The target was a carrier domain-containing protein from Acidobacteriota bacterium.

Target sequence: MHECNAKDLRDFLNLYLAEKLQADGRSFPDDFGDSCDLLLSGVIDSLGLVELMTALQERCGREIDFDALDPEQMTKVGPLCDFVADQMERFPSSEKLAISGGSLLA

Starting nanobody, numbered sequentially along the chain: EVQLVESGGGLVRAGGSLRLSCAASLRTPNLRVIFMGWFRQDPGKEREFVAAISSKKGKTSYPDSVKGRFTISKDNARNAVYLQMNNLKPEDTAVYYCAVFGQIRGELPIQIYWGQGTQVTVSS

Predicted starting complex, target first:
């Protein structure tokens, strides 16, 4: 079971980005941190953002309602991780619905 | 299916204005649009973020390089997104791409859809 609190997500994101940057022969910007905008800083490009958002959902095992997050916050490390962690708190992993036709769940 | 068609590019002198349009056909079942936006690309460089507008709330985002000069807007009835570009500078010269970030409900991968691009050239 994957832990998806804000710290776990920051650790995951840091590892994920380190691997991507290394493959491109690049390093983290000196001011990397919660306020770093991943897209504006050039850490990722548009495809990289799509891949990161997908990786976050795969890490947490569920869809995240990204359309509730403002575009300016979606590309920043801190706000993105906090938003995903908040979504996970609202819908703990034990609430996953696996069957639609034969089961009755609220 | 998703199809994005840009228009409105061209040649303009520095200090001028252009308005880009993007017509979107979003006929994919269960597609939830996260945001729509504009990116631009110089030859030999990566695509650079220019503007975004959220699907539901209409919130906008811009880098400092264009803030105050560029305005993104949308027309939900026509599935269209616009970029008003004022006080253009030679460094704004690029191919401008319309983009849609979306998700098919029931699937984990996030999707990005691109238009073909429209050239903007700003002469000094």
């Amino acid at each position: 079971m994957h832990e998806c609190n804000a710290k776990d997500l920051r650790d995951f994101l840091n590892l994920y980005l380190a691997e991507k940057l290394q493959a491109d022969g690049r390093s983290f910007p000196d001011d990397f941190g919660d306020s770093c905008d991943l897209l504006l800083s050039g850490v990722i490009d548009s495809l990289g953002l799509v891949e990161l958002m997908t990786a976050l959902q795969e890490r947490c095992g569920r869809e995240i309602d990204f359309d509730a997050l403002d575009p300016e916050q979606m590309t920043k490390v801190g706000p993105l991780c906090d938003f995903v962690a908040d979504q996970m708190e609202r819908f703990p992993s034990s609430e996953k619905l696996a069957i639609s036709g034969g089961s009755l769940l609220a | 299916e998703v199809q994005l068609v840009e228009s409105g590019g061209g040649l303009v002198r520095a200090g001028g204005s252009l308005r880009l349009s993007c017509a979107a056909s979003l006929r994919t079942p269960n597609l939830r649009v996260i945001f729509m936006g504009w990116f631009r690309q110089d030859p030999g460089k990566e695509r650079e973020f220019v503007a975004a507008i959220s699907s539901k709330k209409g919130k906008t985002s811009y880098p400092d390089s264009v803030k105050g000069r560029f305005t993104i807007s949308k027309d939900n009835a026509r599935n269209a997104v616009y970029l008003q570009m004022n006080n253009l500078k030679p460094e704004d010269t690029a191919v401008y791409y319309c983009a849609v970030f979306g998700q098919i409900r029931g699937e984990l991968p996030i999707q990005i859809y691109w238009g073909q691009g429209t050239q903007v050239t700003v002469s000094s």

All structures and changes in binding described here were computed by prediction, and none was measured in the laboratory.

With G to L at position 106 and I to Q at position 112 in place, predicted binding fell sharply relative to the starting design, which served as the first template. In that design's CDR3, the backbone of G106 hydrogen-bonded to target E63, and I112 packed against target V50. The variant could not be placed on the target with confidence. Leucine may have restricted the loop, or glutamine may have suited the nonpolar valine poorly, but the two effects could not be separated.

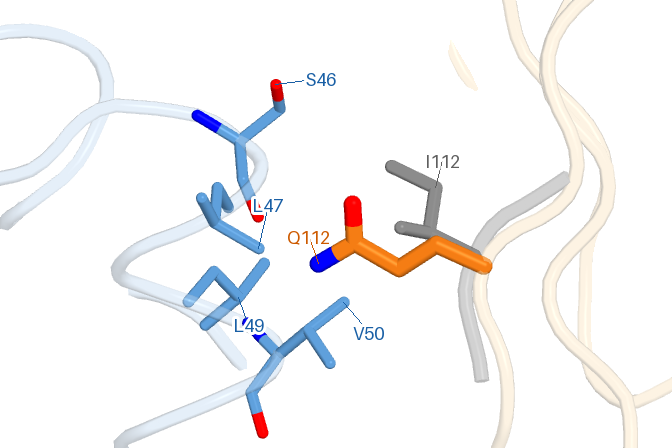
I to Q at position 112, overlaid on the earlier pose near target S46, L47, L49 and V50, with the old side chain gray, the new one orange and target residues blue. The close-ups each come from a single predicted structure, whose polar contacts are dashed; the text goes by what most predictions agree on, which may be fewer bonds.

For A to T at position 52, in CDR2, the prediction was much poorer binding. The alanine had rested against target P71, and with threonine no reliable pose emerged. The space beside the proline ring was probably too tight for a branched, partly polar side chain.

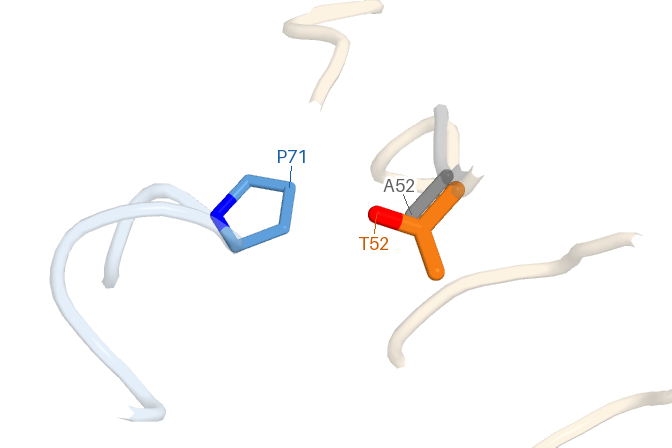
A to T at position 52, beside target P71.

The variant with I to S at position 110 showed far weaker predicted binding. This CDR3 isoleucine had packed against target V50, M53 and F66 while its backbone hydrogen-bonded to target T54. The variant had no dependable pose, plausibly because a small, polar serine could not cover that hydrophobic patch.

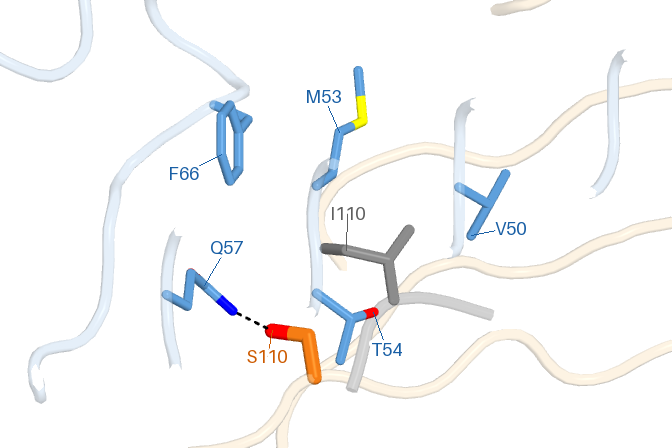
I to S at position 110, with target V50, M53, T54, Q57 and F66.

Carrying S to G at position 61 and I to R at position 110, the binder was severely impaired in predicted binding, and its placement was uncertain. Glycine removed the CDR2 side chain that had touched target P71 and E72, while arginine put a charge where isoleucine had met nonpolar residues. Either replacement could have contributed.

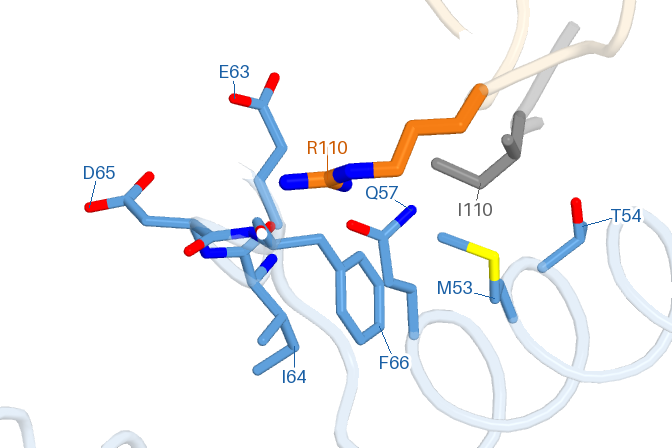
I to R at position 110, overlaid on the earlier pose near target M53, T54, Q57 and E63 to F66.

With K to T at position 56 and P to Q at position 109, the binder was predicted to grip the target better. In CDR2, K56 had packed against target D67 and formed a salt bridge with it, whereas T56 only grazed it. In CDR3, P109 had scarcely reached target T54, but the glutamine hydrogen-bonded to it. Elsewhere, binder K57 gained a hydrogen bond to the backbone of target A68, and binder R32 stopped packing on target D67. The new hydrogen bonds may have outweighed the lost salt bridge, although neither replacement could be credited alone. Both were carried into the new template.

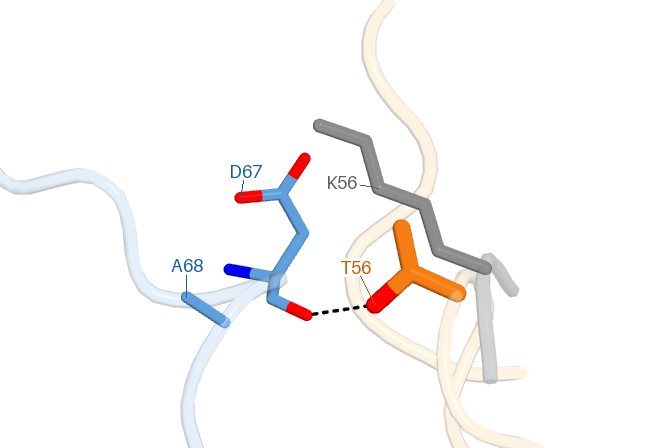
K to T at position 56, near target D67 and A68.

With F to M at position 101 in place, predicted binding stayed roughly level. The CDR3 phenylalanine had packed on target L49 and V50, and methionine met L49 and M53 instead. One hydrophobic contact apparently substituted for another, and the template kept phenylalanine.

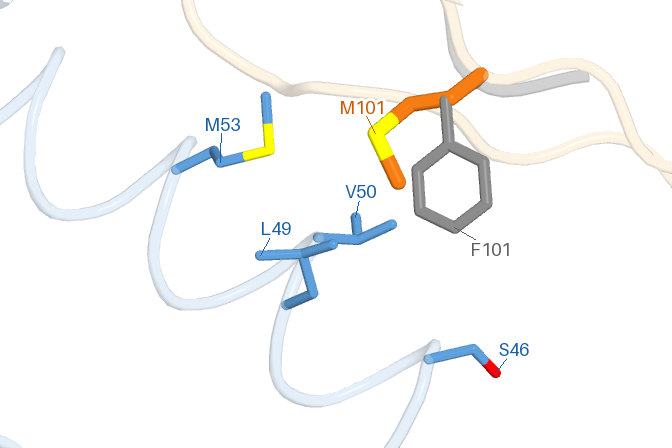
F to M at position 101, with target S46, L49, V50 and M53.

For Q to R at position 109, the prediction was essentially unaffected binding. Arginine gave up the hydrogen bond to target T54 and only brushed T54 and Q57. That bond therefore seemed dispensable, which cautioned against attributing the earlier gain to it. Glutamine was retained.

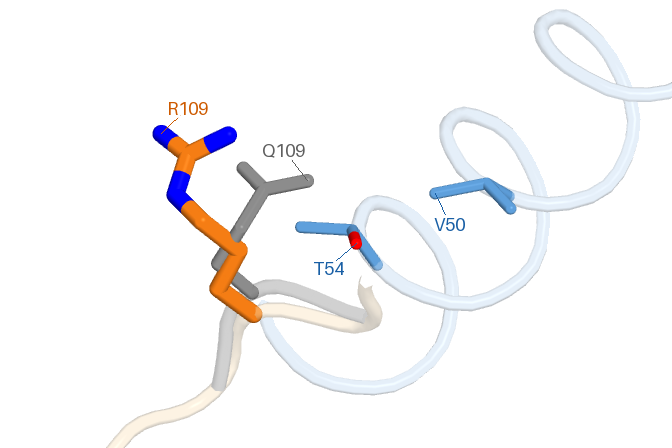
Q to R at position 109, near target V50 and T54.

The variant with I to L at position 34, in CDR1, showed poorer predicted binding. Isoleucine had packed on target M53, F66 and M74, whereas leucine kept F66, lost the methionines and touched D67. Binder E46 also no longer sat close to the like-charged target D45, but this did not rescue the variant. Since the two side chains are isomers, the fit to this hydrophobic surface probably depended on where they branch.

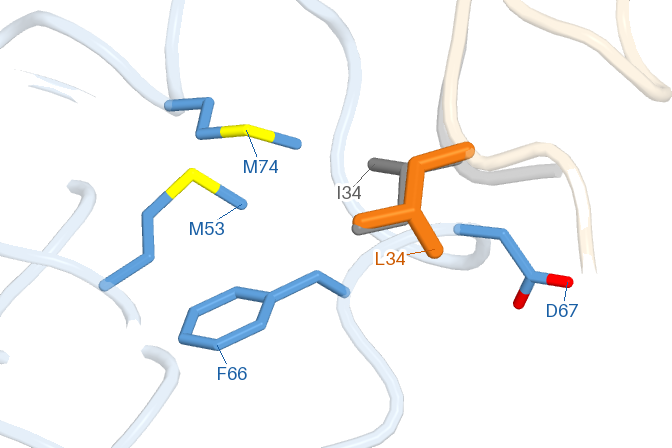
I to L at position 34, with target M53, F66, D67 and M74.

Carrying Q to Y at position 103, in CDR3, the binder fell behind the template in predicted binding. The glutamine's hydrogen bond to target Q57 gave way to tyrosine packing on target E63. Hydrogen bonds from binder K57 to the target A68 backbone and from the binder E107 backbone to target E63 also disappeared, suggesting that the bulky ring disturbed the polar network.

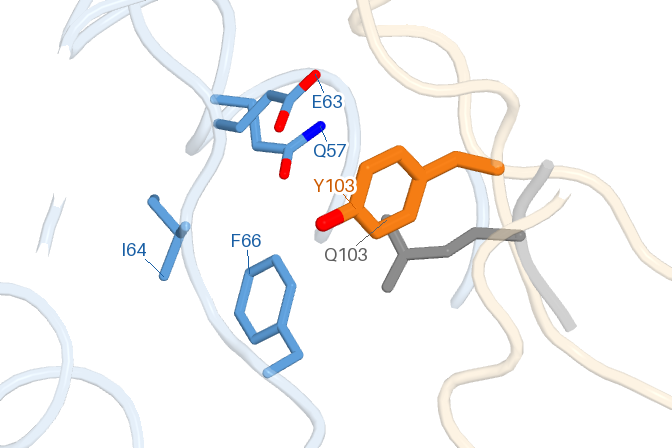
Q to Y at position 103, with target Q57, E63, I64 and F66.

With L to R at position 108, the binder was expected to hold the target less well. This CDR3 leucine had packed on target Q57, E58, R62 and E63. Arginine preserved the backbone hydrogen bond to Q57 and the packing on Q57 and E58. It added a salt bridge to E58, along with packing and a hydrogen bond at the backbone of target G61, but lost R62 and E63. The new polar contacts, probably exposed to water, seemed not to repay the lost packing.

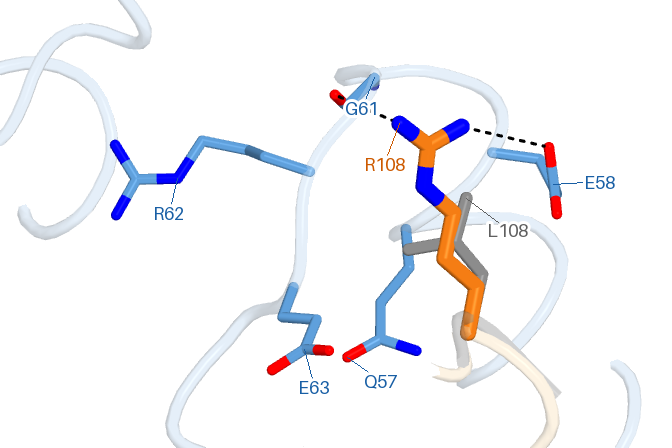
L to R at position 108, with target Q57, E58, G61, R62 and E63.

With R to P at position 105 in place, predicted binding changed little. Both residues made only glancing contact with target E63, so this CDR3 side chain likely contributed little despite the nearby opposite charge. The template was unchanged.

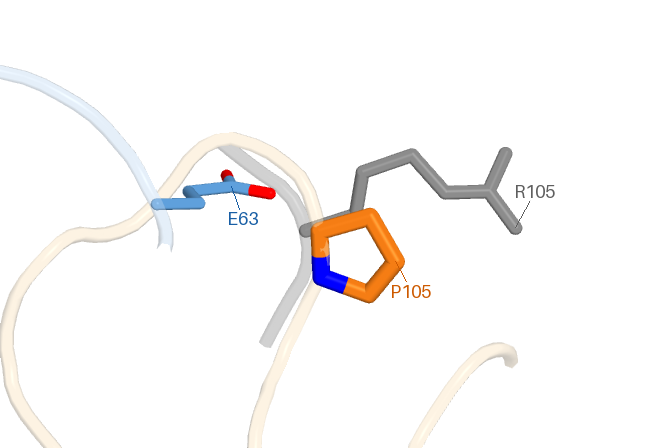
R to P at position 105, near target E63.

For S to Y at position 54, in CDR2, the prediction was a steep loss of binding. Serine had lain against target P71, and the tyrosine variant yielded no trustworthy pose. As at position 52, a larger side chain probably crowded the proline.

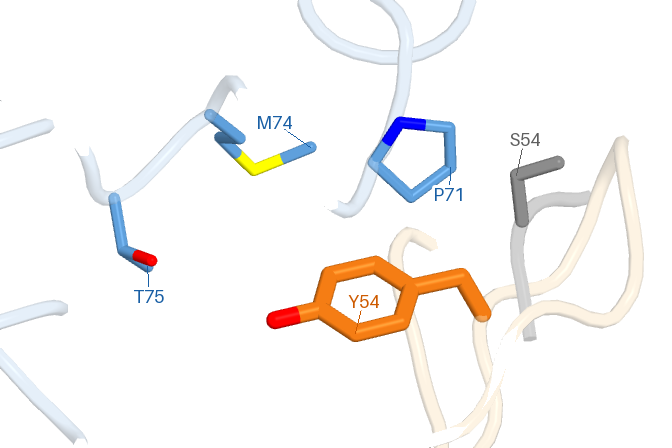
S to Y at position 54, with target P71, M74 and T75.

The variant with S to L at position 61 showed better predicted binding. Leucine maintained the serine's packing on target P71 and E72 and extended it to target L40. This part of CDR2 appeared to have room to spare, with a nonpolar partner within reach. The variant became the template.

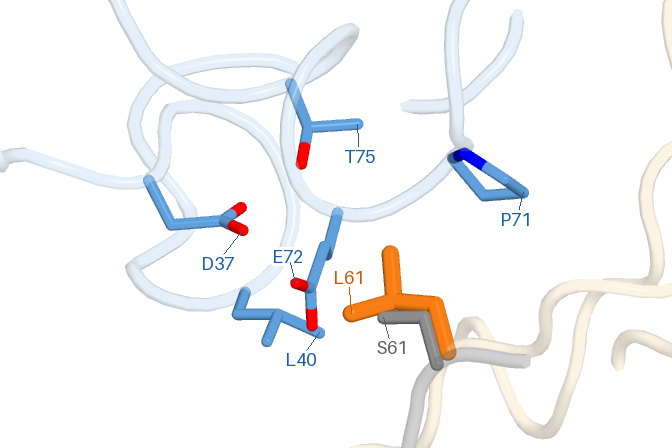
S to L at position 61, with target D37, L40, P71, E72 and T75.

Carrying I to T at position 110, the binder was greatly weakened in predicted binding. Threonine retained the packing on target M53 and the backbone hydrogen bond to target T54, and formed new hydrogen bonds to T54 and the target V50 backbone. However, packing on target V50 and F66 was lost, as was the bond between binder Q109 and target T54. Hydrogen bonding seemed a poor substitute for hydrophobic bulk here, consistent with the serine variant.

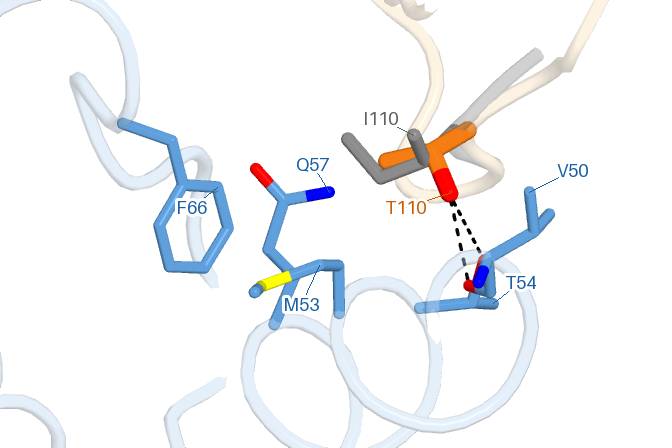
I to T at position 110, with target V50, M53, T54, Q57 and F66.

With L to H at position 61, the binder was predicted to grip the target more firmly. Histidine preserved the packing on target L40, P71 and E72 and added hydrogen bonds to target D37 and T75. Elsewhere, binder A52 regained contact with target P71, binder R32 exchanged its salt bridge to target D67 for packing, and the binder E107 backbone lost its bond to target E63. The ring probably suited this mixed surface because it could both fill space and satisfy polar partners. Histidine was carried forward.

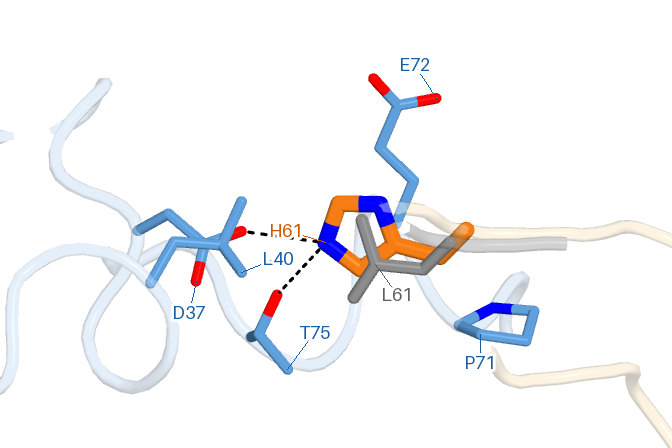
L to H at position 61, with target D37, L40, P71, E72 and T75.

With I to K at position 110 in place, predicted binding dropped steeply, and no convincing pose was found. In the template, isoleucine packed on target V50 and M53, with its backbone bonded to T54. Burying a charge there was presumably costly, in keeping with the losses seen for every polar residue tried at this position.

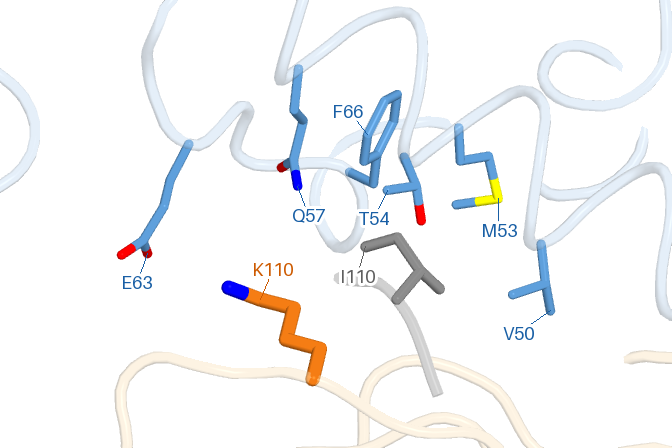
I to K at position 110, overlaid on the earlier pose near target V50, M53, T54, Q57, E63 and F66.

The best design overall combined K to T at position 56, S to H at position 61 and P to Q at position 109. It was predicted to bind far better than the starting nanobody, and its interface was modelled with confidence. In that model, binder T56 hydrogen-bonded to the backbone of target D67.

Final sequence: EVQLVESGGGLVRAGGSLRLSCAASLRTPNLRVIFMGWFRQDPGKEREFVAAISSTKGKTHYPDSVKGRFTISKDNARNAVYLQMNNLKPEDTAVYYCAVFGQIRGELQIQIYWGQGTQVTVSS

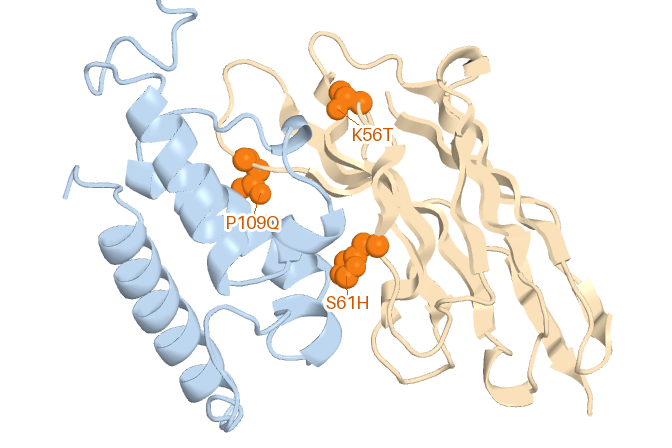
The final complex, with the target pale blue, the binder pale orange and side chains that differ from the start as orange spheres.

Overall, the predictions favored well-fitted nonpolar side chains over the target's V50, M53, F66 and M74: isoleucine at binder positions 110 and 34, supported by phenylalanine or methionine at 101. Around target Q57, they preferred leucine at binder position 108 for packing and glutamine at 103 for hydrogen bonding. Beside target P71, they favored small residues at binder positions 52 and 54 but a larger one at 61, where histidine reached L40, D37 and T75. Threonine at 56 and glutamine at 109 were favored as a pair, although 109, like 105, tolerated replacement. The models argued against polar or charged residues at 110, added bulk at 52, 54 or 103, and giving up established packing for a new salt bridge or hydrogen bond.